# Shaping a minibinder against Hypp759

The target is the Hypp759 protein from Branchiostoma.

Target sequence: MCVLKKNNFDSVLKVEIVDSRGQTVRCRKSLLYGQSEFFREKFAKQAIQTEEKTVVTLGEGIRAEDLRSLLEMLKKGRVSSDISKVFRVASVAKKLRFQTALALCRERVLLELGENNCASIARTAHLLNLPDLENAALEFAPNNVNWK

Starting binder sequence: MSSRRVYAVVRILKESEDKVTVQLSGDGDEPVEVRVSRDASLREIREELRRRLGPSVGDREVRRAAVRVKIRLERLARARQ

Predicted structure:
Amino acid sequence: MCVLKKNNFDSVLKVEIVDSRGQTVRCRKSLLYGQSEFFREKFAKQAIQTEEKTVVTLGEGIRAEDLRSLLEMLKKGRVSSDISKVFRVASVAKKLRFQTALALCRERVLLELGENNCASIARTAHLLNLPDLENAALEFAPNNVNWK
Amino acid sequence: MSSRRVYAVVRILKESEDKVTVQLSGDGDEPVEVRVSRDASLREIREELRRRLGPSVGDREVRRAAVRVKIRLERLARARQ
């Protein structure tokens, strides 16, 4: 018989993250602290309460679903093959300053670049305020090559 | 009938504070070495590859190879932190 032991300290080591629609993500504070400047700053400003559950509310435009995908990507080291999902995760990673996650998303998008999609990728990166990725997509284009 | 060269394998050979020597290799071709800035843009890598690979390699292959080099440079930069 296998008995799962519930650790009372899990509530101190974990955080509940709530988006504007009430959807939630639960994870360890240590993951967020190591990966996100936003959460690092958030935890530094909160009162020191060692016995109460930590709750962080996300601002408008940040979906818990996309944050969950971001954290899963970091845990598994694998990026979705769905480029629109990659862009949603990249947008959250930028807003919450997950630099490693943003780099993973950038690599995945760069690998997708082709003549048929570089303009669309550049436009999406522009709309999401990802200027480094926008520039890379524009630099991929075959036109305007000036050979000396 | 027509043959297309593909440089799918990218390896870091040497690095200094500001430059990185990268090897590209593919099926049946001799490896090619390029030296680029550690923070080179995709355009700069593409221009250097165009010079090194010559006119026999199509522009599409040069562009794709440049992306692979850029990714390796970015990974190298992250690993040094």
């Amino acid at each position: 018989m296998c008995v799962l032991k519930k650790n009372n300290f899990d509530s101190v080591l974990k955080v509940e993250i709530v988006d504007s629609r009430g959807q939630t993500v639960r994870c360890r504070k240590s993951l967020l602290y190591g990966q996100s400047e936003f959460f690092r700053e958030k935890f530094a400003k909160q009162a020191i309460q060692t016995e109460e559950k930590t709750v962080v509310t996300l601002g408008e435009g940040i979906r818990a679903e996309d944050l969950r995908s971001l954290l899963e990507m970091l845990k598994k080291g694998r990026v979705s093959s769905d480029i629109s999902k990659v862009f949603r995760v990249a947008s959250v990673a930028k807003k919450l300053r997950f630099q490693t996650a943003l780099a993973l998303c950038r690599e995945r998008v760069l690998l997708e670049l082709g003549e048929n999609n570089c303009a669309s990728i550049a436009r999406t990166a522009h709309l999401l305020n990802l200027p480094d990725l926008e520039n890379a997509a524009l630099e991929f284009a075959p036109n305007n090559v000036n050979w000396k | 009938m027509s043959s297309r060269r593909v440089y799918a394998v990218v390896r870091i050979l040497k690095e200094s504070e500001d430059k990185v020597t990268v090897q590209l290799s593919g099926d049946g071709d001799e490896p090619v070495e390029v030296r680029v800035s550690r923070d080179a843009s995709l355009r700069e890598i593409r221009e250097e590859l165009r010079r090194r690979l010559g006119p026999s390699v199509g522009d599409r292959e040069v562009r794709r190879a440049a992306v692979r080099v850029k990714i390796r440079l970015e990974r190298l930069a992250r690993a040094r932190q």

All structures and effects described here are computed, not measured by experiment.

## The far end of binder helix 2

The modeled complex suggests that D29E+R78F greatly loosens binding compared with the starting design, our initial reference. Binder R78, on helix 2, rests against target A103 and forms a salt bridge with target E107, while binder D29 sits in a loop with no lasting contact. The mutant cannot be placed reliably on the target. Phenylalanine cannot pair with an acid, so the lost charge is the likelier cause.

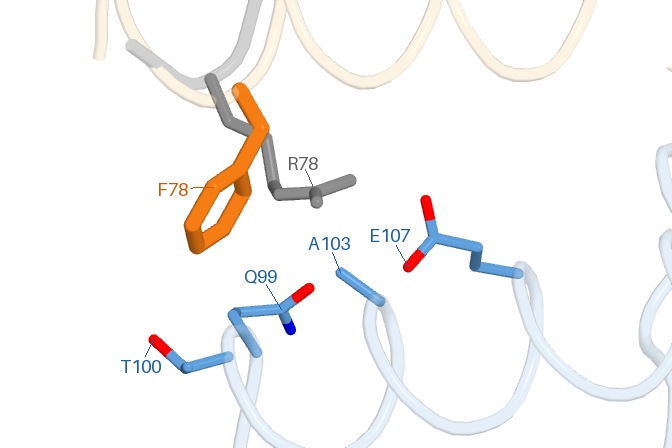
R78F, with the old side chain in gray, the new one in orange, and target Q99, T100, A103 and E107 in blue. Here and below, any dashes link polar atoms that lie close in one sampled model; a bond that most other predictions lack is treated as absent in the text.

D59E+R78Y is predicted to be a much worse binder than the reference. Binder D59, on helix 2, has no steady partner, so suspicion again falls on position 78. Tyrosine offers a hydroxyl but no positive charge for target E107, and no trustworthy arrangement of the complex emerges.

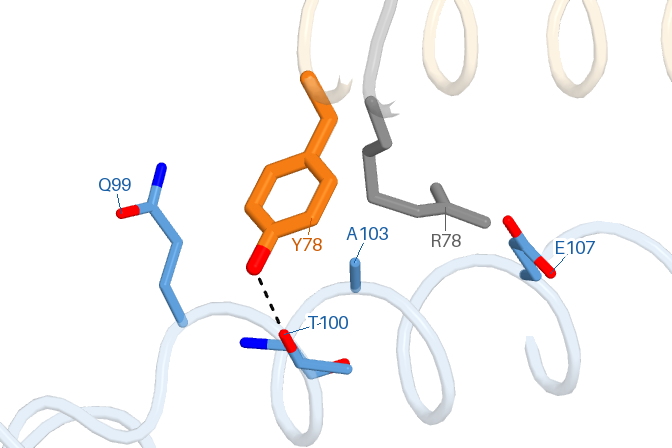
R78Y beside target Q99, T100, A103 and E107.

## The middle of binder helix 2

For R60E+I71V, the predicted strength of binding grows. Binder V71, one carbon smaller than isoleucine, keeps the same target neighbors: E107, L110 and L111. Earlier on the helix, R60 has no stable contact, whereas E60 lies against target E115 and hydrogen-bonds to its backbone. Binder R64 also settles onto target F140, while binder R43 eases away from target E139.

The new contacts may outweigh the cost of bringing binder E60 and D59 near the like charge of E115, but neither change is tested alone. R60E+I71V becomes the reference.

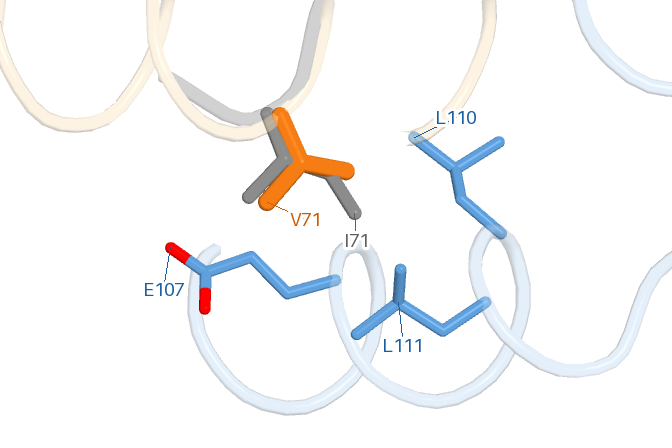
I71V among target E107, L110 and L111.

The thing to know about V67W+V71L is that it is expected to weaken the interaction severely. In the reference, binder V67 fits against target L110 and F140, one helical turn from V71. Both replacements are hydrophobic but larger, and the mutant finds no convincing placement. Crowding is a reasonable inference, since extra bulk could hold the helix off the target.

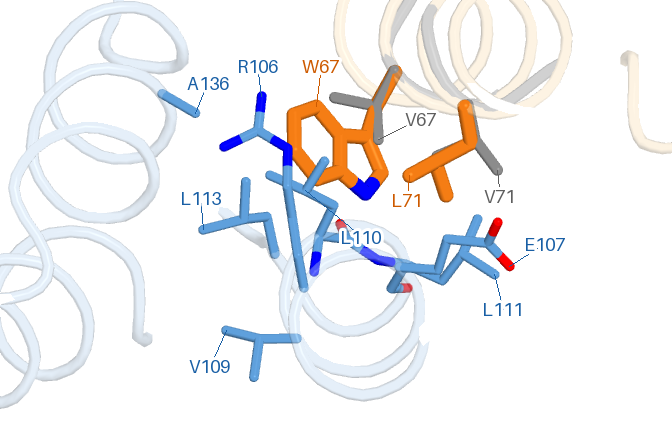
V67W+V71L laid onto the reference pose, with target R106, E107, L110, L111 and A136.

The modeled interaction of R43Y+V67W loses much of its strength against the reference. Binder R43, on helix 1, only grazes target E139, whereas V67 occupies the hydrophobic patch at target L110 and F140. Again the complex is too uncertain to read. Tryptophan at 67 is common to this mutant and the previous one, which suggests that its double ring does not fit.

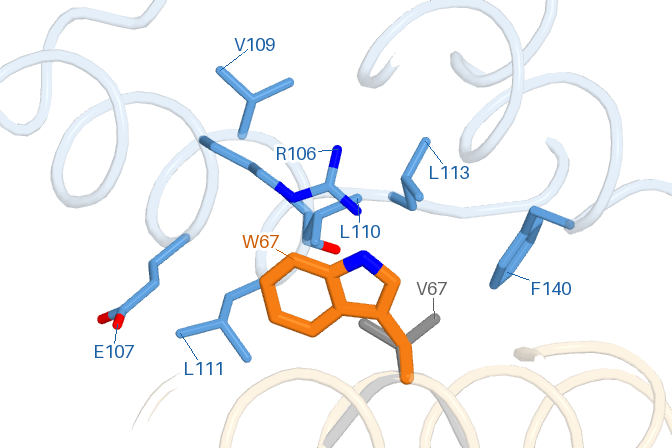
V67W laid onto the reference pose, with target L110, L111, L113 and F140.

## The binder arginines facing target E115 and E107

The L42N+R63L substitution sharply reduces predicted affinity. Binder R63, on helix 2, forms a salt bridge with target E115, hydrogen-bonds to the backbone of F140, and lies along both residues and P142. Leucine can make neither polar bond and instead touches target E139, F140 and W147. On helix 1, binder L42 leans on E139, but N42 only brushes it and target A136.

The binder shifts, and its R46 trades a hydrogen bond to the E139 backbone for a salt bridge with that residue. The replacement contacts apparently do not make up the loss.

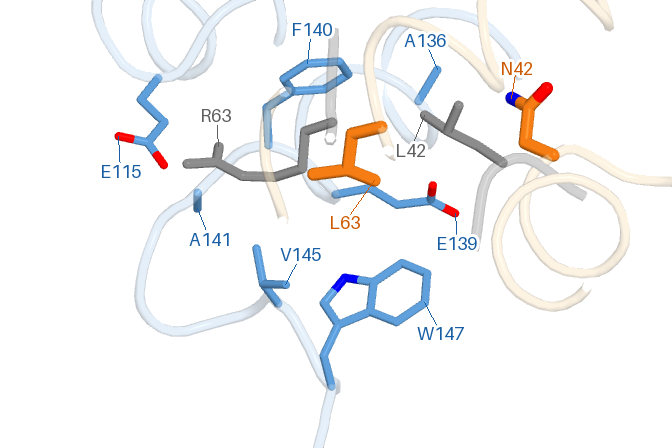
L42N+R63L with target E115, A136, E139, F140 and W147.

Modeling suggests that R63I+R78G binds far more loosely than the reference. The changes remove the arginines that pair with target E115 and E107, and no dependable complex results. Neither new residue is charged, and glycine also tends to destabilize helices, so helix 2 plausibly loses two widely spaced anchors.

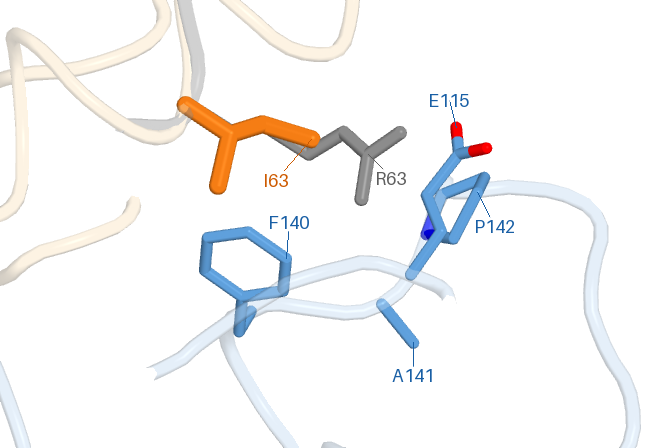
R63I laid onto the reference pose, with target E115, F140, A141 and P142.

S16E+R78P is expected to be a far poorer binder. Binder position 16 lies in a loop and makes no steady contact before or after. P78 gives up both target A103 and the salt bridge to E107, and binder R75 stops resting on E107 as well. Proline lacks a backbone NH, so it may distort the helix in addition to removing the charge.

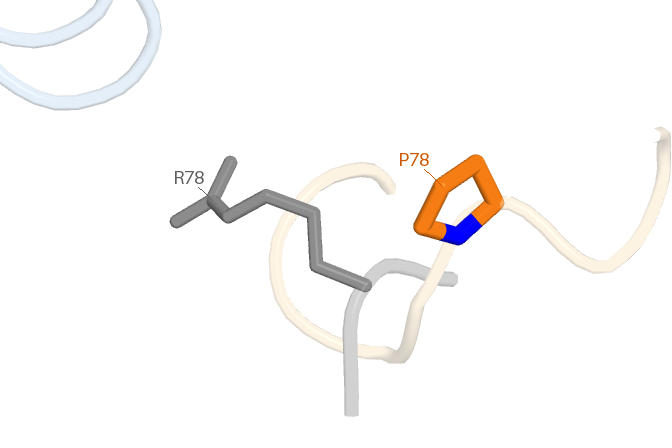
R78P, with the old binder laid onto the new pose and no target residue near enough to draw.

For V71L+R75E, the computed strength of binding shrinks greatly. Binder L71 still meets target E107 and L111 but misses L110. Binder R75, one turn along helix 2, forms a salt bridge with E107, whereas E75 finds no partner, and the bridge from binder R78 disappears too. Repulsion between E75 and the target acid is a likely contributor, though the leucine may share the blame.

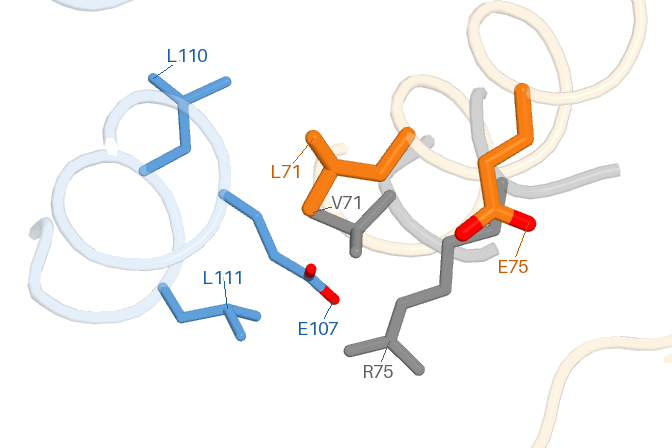
V71L+R75E with target E107, L110 and L111.

## Binder helix 1 and its partners on helix 2

The point about L42F+R63T is that it markedly weakens the predicted interaction. Threonine is too short and lacks the charge to reproduce the bonds from binder R63 to target E115 and F140. Phenylalanine at 42 meanwhile adds bulk beside target E139. With no credible placement for the mutant, the contacts cannot tell us which matters more.

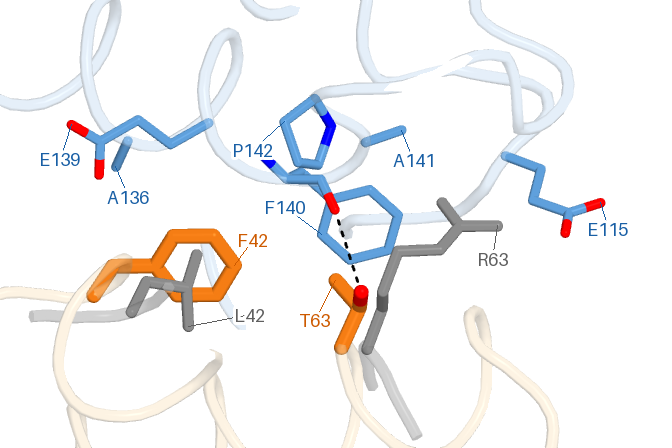
L42F+R63T with target E115, A136, E139, F140 and P142.

The computed interaction of L42N+V71F falls far below that of the reference. Binder N42 keeps the contact with target E139, but F71 leaves target E107 and L111 and lies against R106, L110 and D132. The binder moves: its V67 reaches target A136 and its R68 pairs with E107, while its R46 loses the E139 backbone bond and its E60 no longer rests on target E115. The ring seems too large for the valine's site.

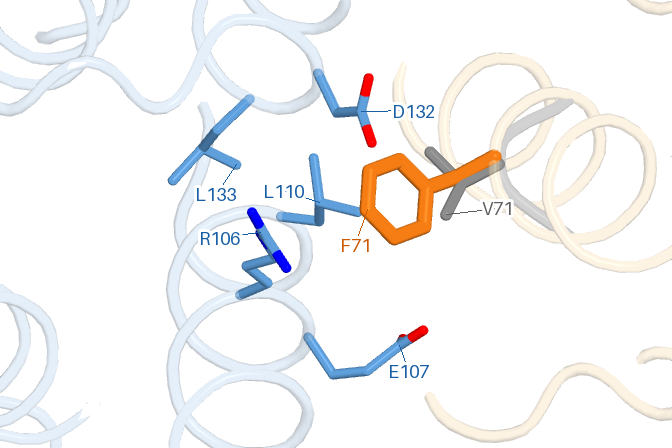
V71F, with the old binder laid onto the new pose, near target R106, E107, L110, D132 and L133.

The L42E+E74Y substitution strongly reduces expected affinity. Binder E74, on helix 2, forms a salt bridge with target R106, which tyrosine cannot replace. At binder position 42, an acid replaces the leucine lying against acidic target E139. Both changes look electrostatically unfavorable, although the mutant's position is too uncertain to confirm either explanation.

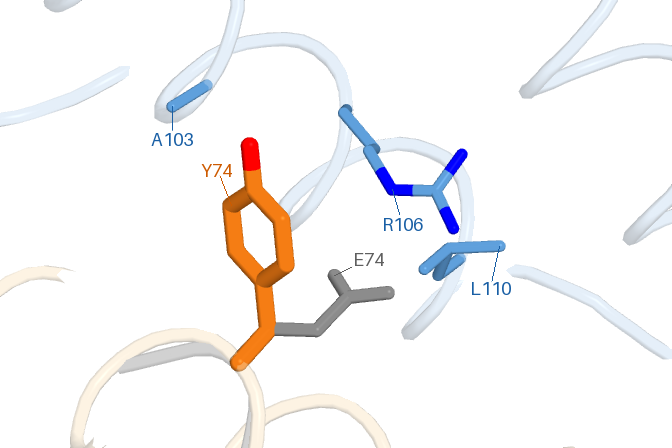
E74Y laid onto the reference pose, with target A103, R106 and L110.

## Around the target's E115 loop and flanking helices

The model suggests that E60S+R75T loosens binding drastically. In the reference, binder E60 bonds to the backbone of target E115, and binder R75 pairs with target E107. Both replacements are short and neutral, and no reliable binding geometry appears. Lost reach at 60, lost charge at 75, or both could be responsible.

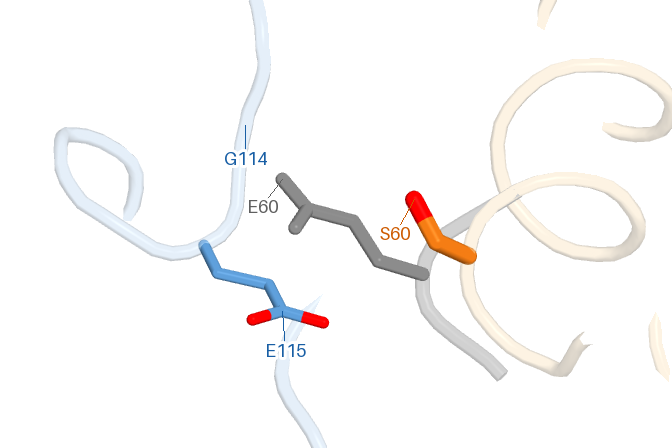
E60S beside target G114 and E115.

R64K+R78K is predicted to be a worse binder, though the drop is less severe. Binder K64, on helix 2, lies on target F140 as the arginine does. K78, however, only skims target A103 and has no salt bridge to E107. Positive charge alone thus seems insufficient at 78, where arginine's longer reach and broad guanidinium group may matter.

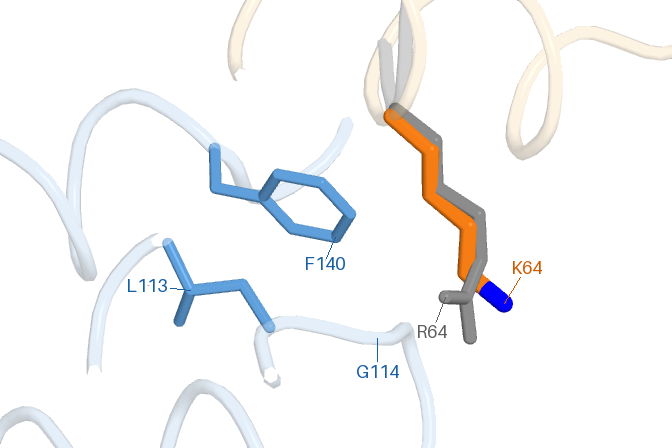
R64K beside target L113, G114 and F140.

For E60D+R64Q, the predicted strength of binding persists at about the same level. The shorter binder D60 loses its packing and hydrogen bond with target E115 while staying near that negative charge. Binder Q64 keeps target F140 and adds a hydrogen bond to the L113 backbone, and binder R43 regains its hold on target E139. Gains and losses may cancel, and the reference stays as it is.

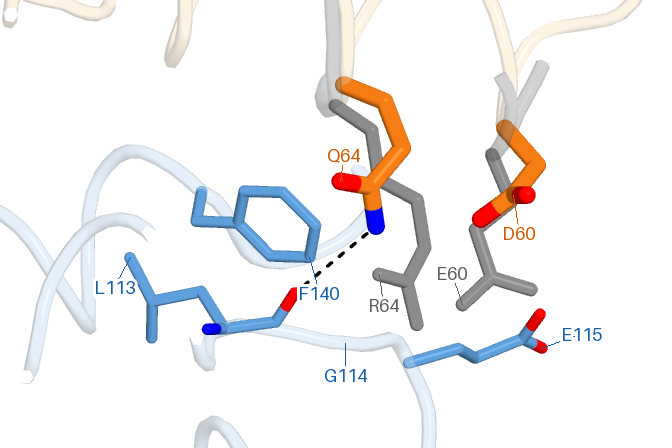
E60D+R64Q with target L113, G114, E115 and F140.

What matters about L42E+D59E is that it greatly weakens the modeled interaction. Binder D59 already lies near the like charge of target E115, and glutamate keeps that charge on a longer arm. L42E again introduces an acid where leucine meets target E139. The mutant has no well-defined placement, but repulsion at 42 would fit both mutants carrying this change.

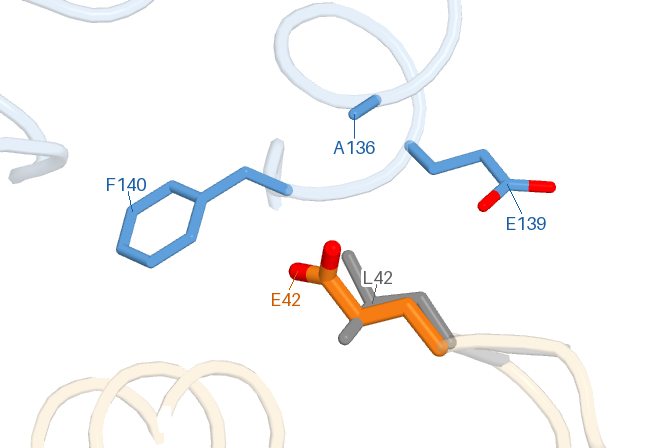
L42E laid onto the reference pose, with target A136, E139 and F140.

The interaction made by V67I+R75L is predicted to lose strength against the reference. The binder sits differently: I67 touches target E107, L110 and L111, where V67 touches L110 and F140. Binder L75 meets target T100 in place of the arginine's salt bridge to E107. Either the added bulk or the missing charge could drive the rearrangement.

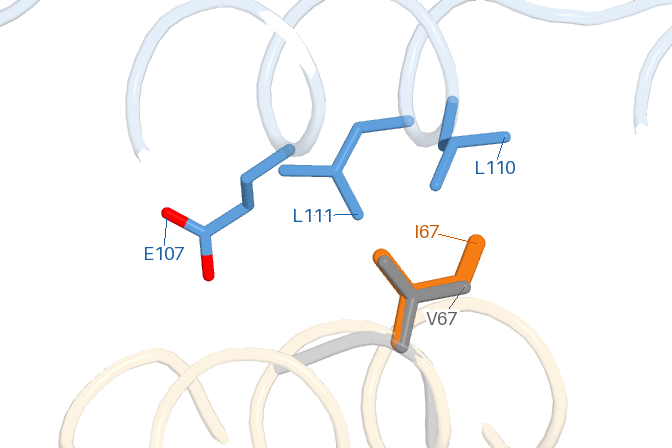
V67I, with the old binder laid onto the new pose, near target E107, L110 and L111.

The L42I+E60Y substitution enhances predicted affinity. Binder I42 keeps target E139, adds a backbone hydrogen bond to it, and reaches A136. Binder Y60 gives up the glutamate's hydrogen bond but spreads across target G114, E115 and F140. Elsewhere, binder R43 rests on E139 again and binder R64 bonds to the backbone of target L111. Binder D59 is no longer close to E115, and R63 stops packing against that residue while keeping the salt bridge.

Broader packing and less repulsion probably explain the gain, though the two changes cannot be separated. Both are carried forward.

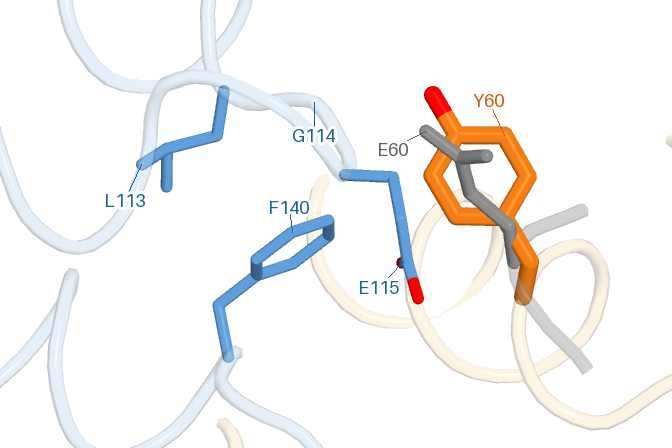
E60Y beside target L113, G114, E115 and F140.

## The interface as a whole

The best design carries L42I+R60Y+I71V relative to the start. It is predicted to bind far better, and its interface is modeled with confidence.

Final binder sequence: MSSRRVYAVVRILKESEDKVTVQLSGDGDEPVEVRVSRDASIREIREELRRRLGPSVGDYEVRRAAVRVKVRLERLARARQ

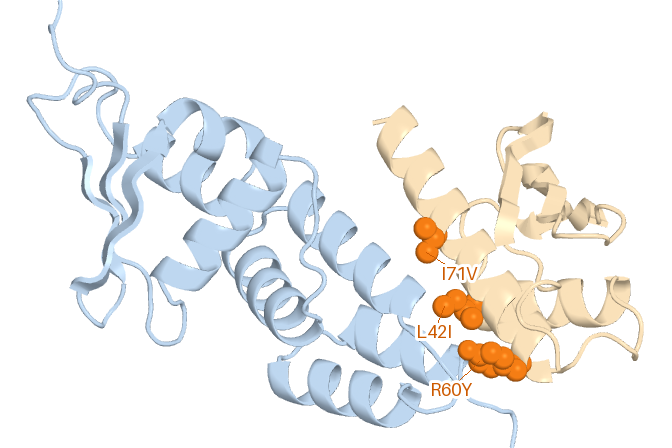
The final complex, with the target in pale blue, the binder in pale orange, and side chains that differ from the start as orange spheres.

Because every mutant carries two changes, preferences at single positions remain inferences. The predictions favor compact hydrophobic residues in the middle of helix 2, with binder V67 and V71 covering target L110, L111 and F140. Around them they favor matched charges: binder R63 for target E115, binder E74 for target R106, and binder R75 and R78 for target E107.

The target's backbone also takes hydrogen bonds, from binder R46 at E139 to A141 and from binder R64 at L111 and L113, with glutamine apparently tolerated at 64. The best model has an uncharged aromatic ring at binder position 60 and a branched aliphatic side chain at 42.

The predictions disfavor enlarging 67, placing leucine or phenylalanine at 71, putting polar, acidic or aromatic residues at 42, and replacing any of the salt-bridging residues, even with lysine at 78.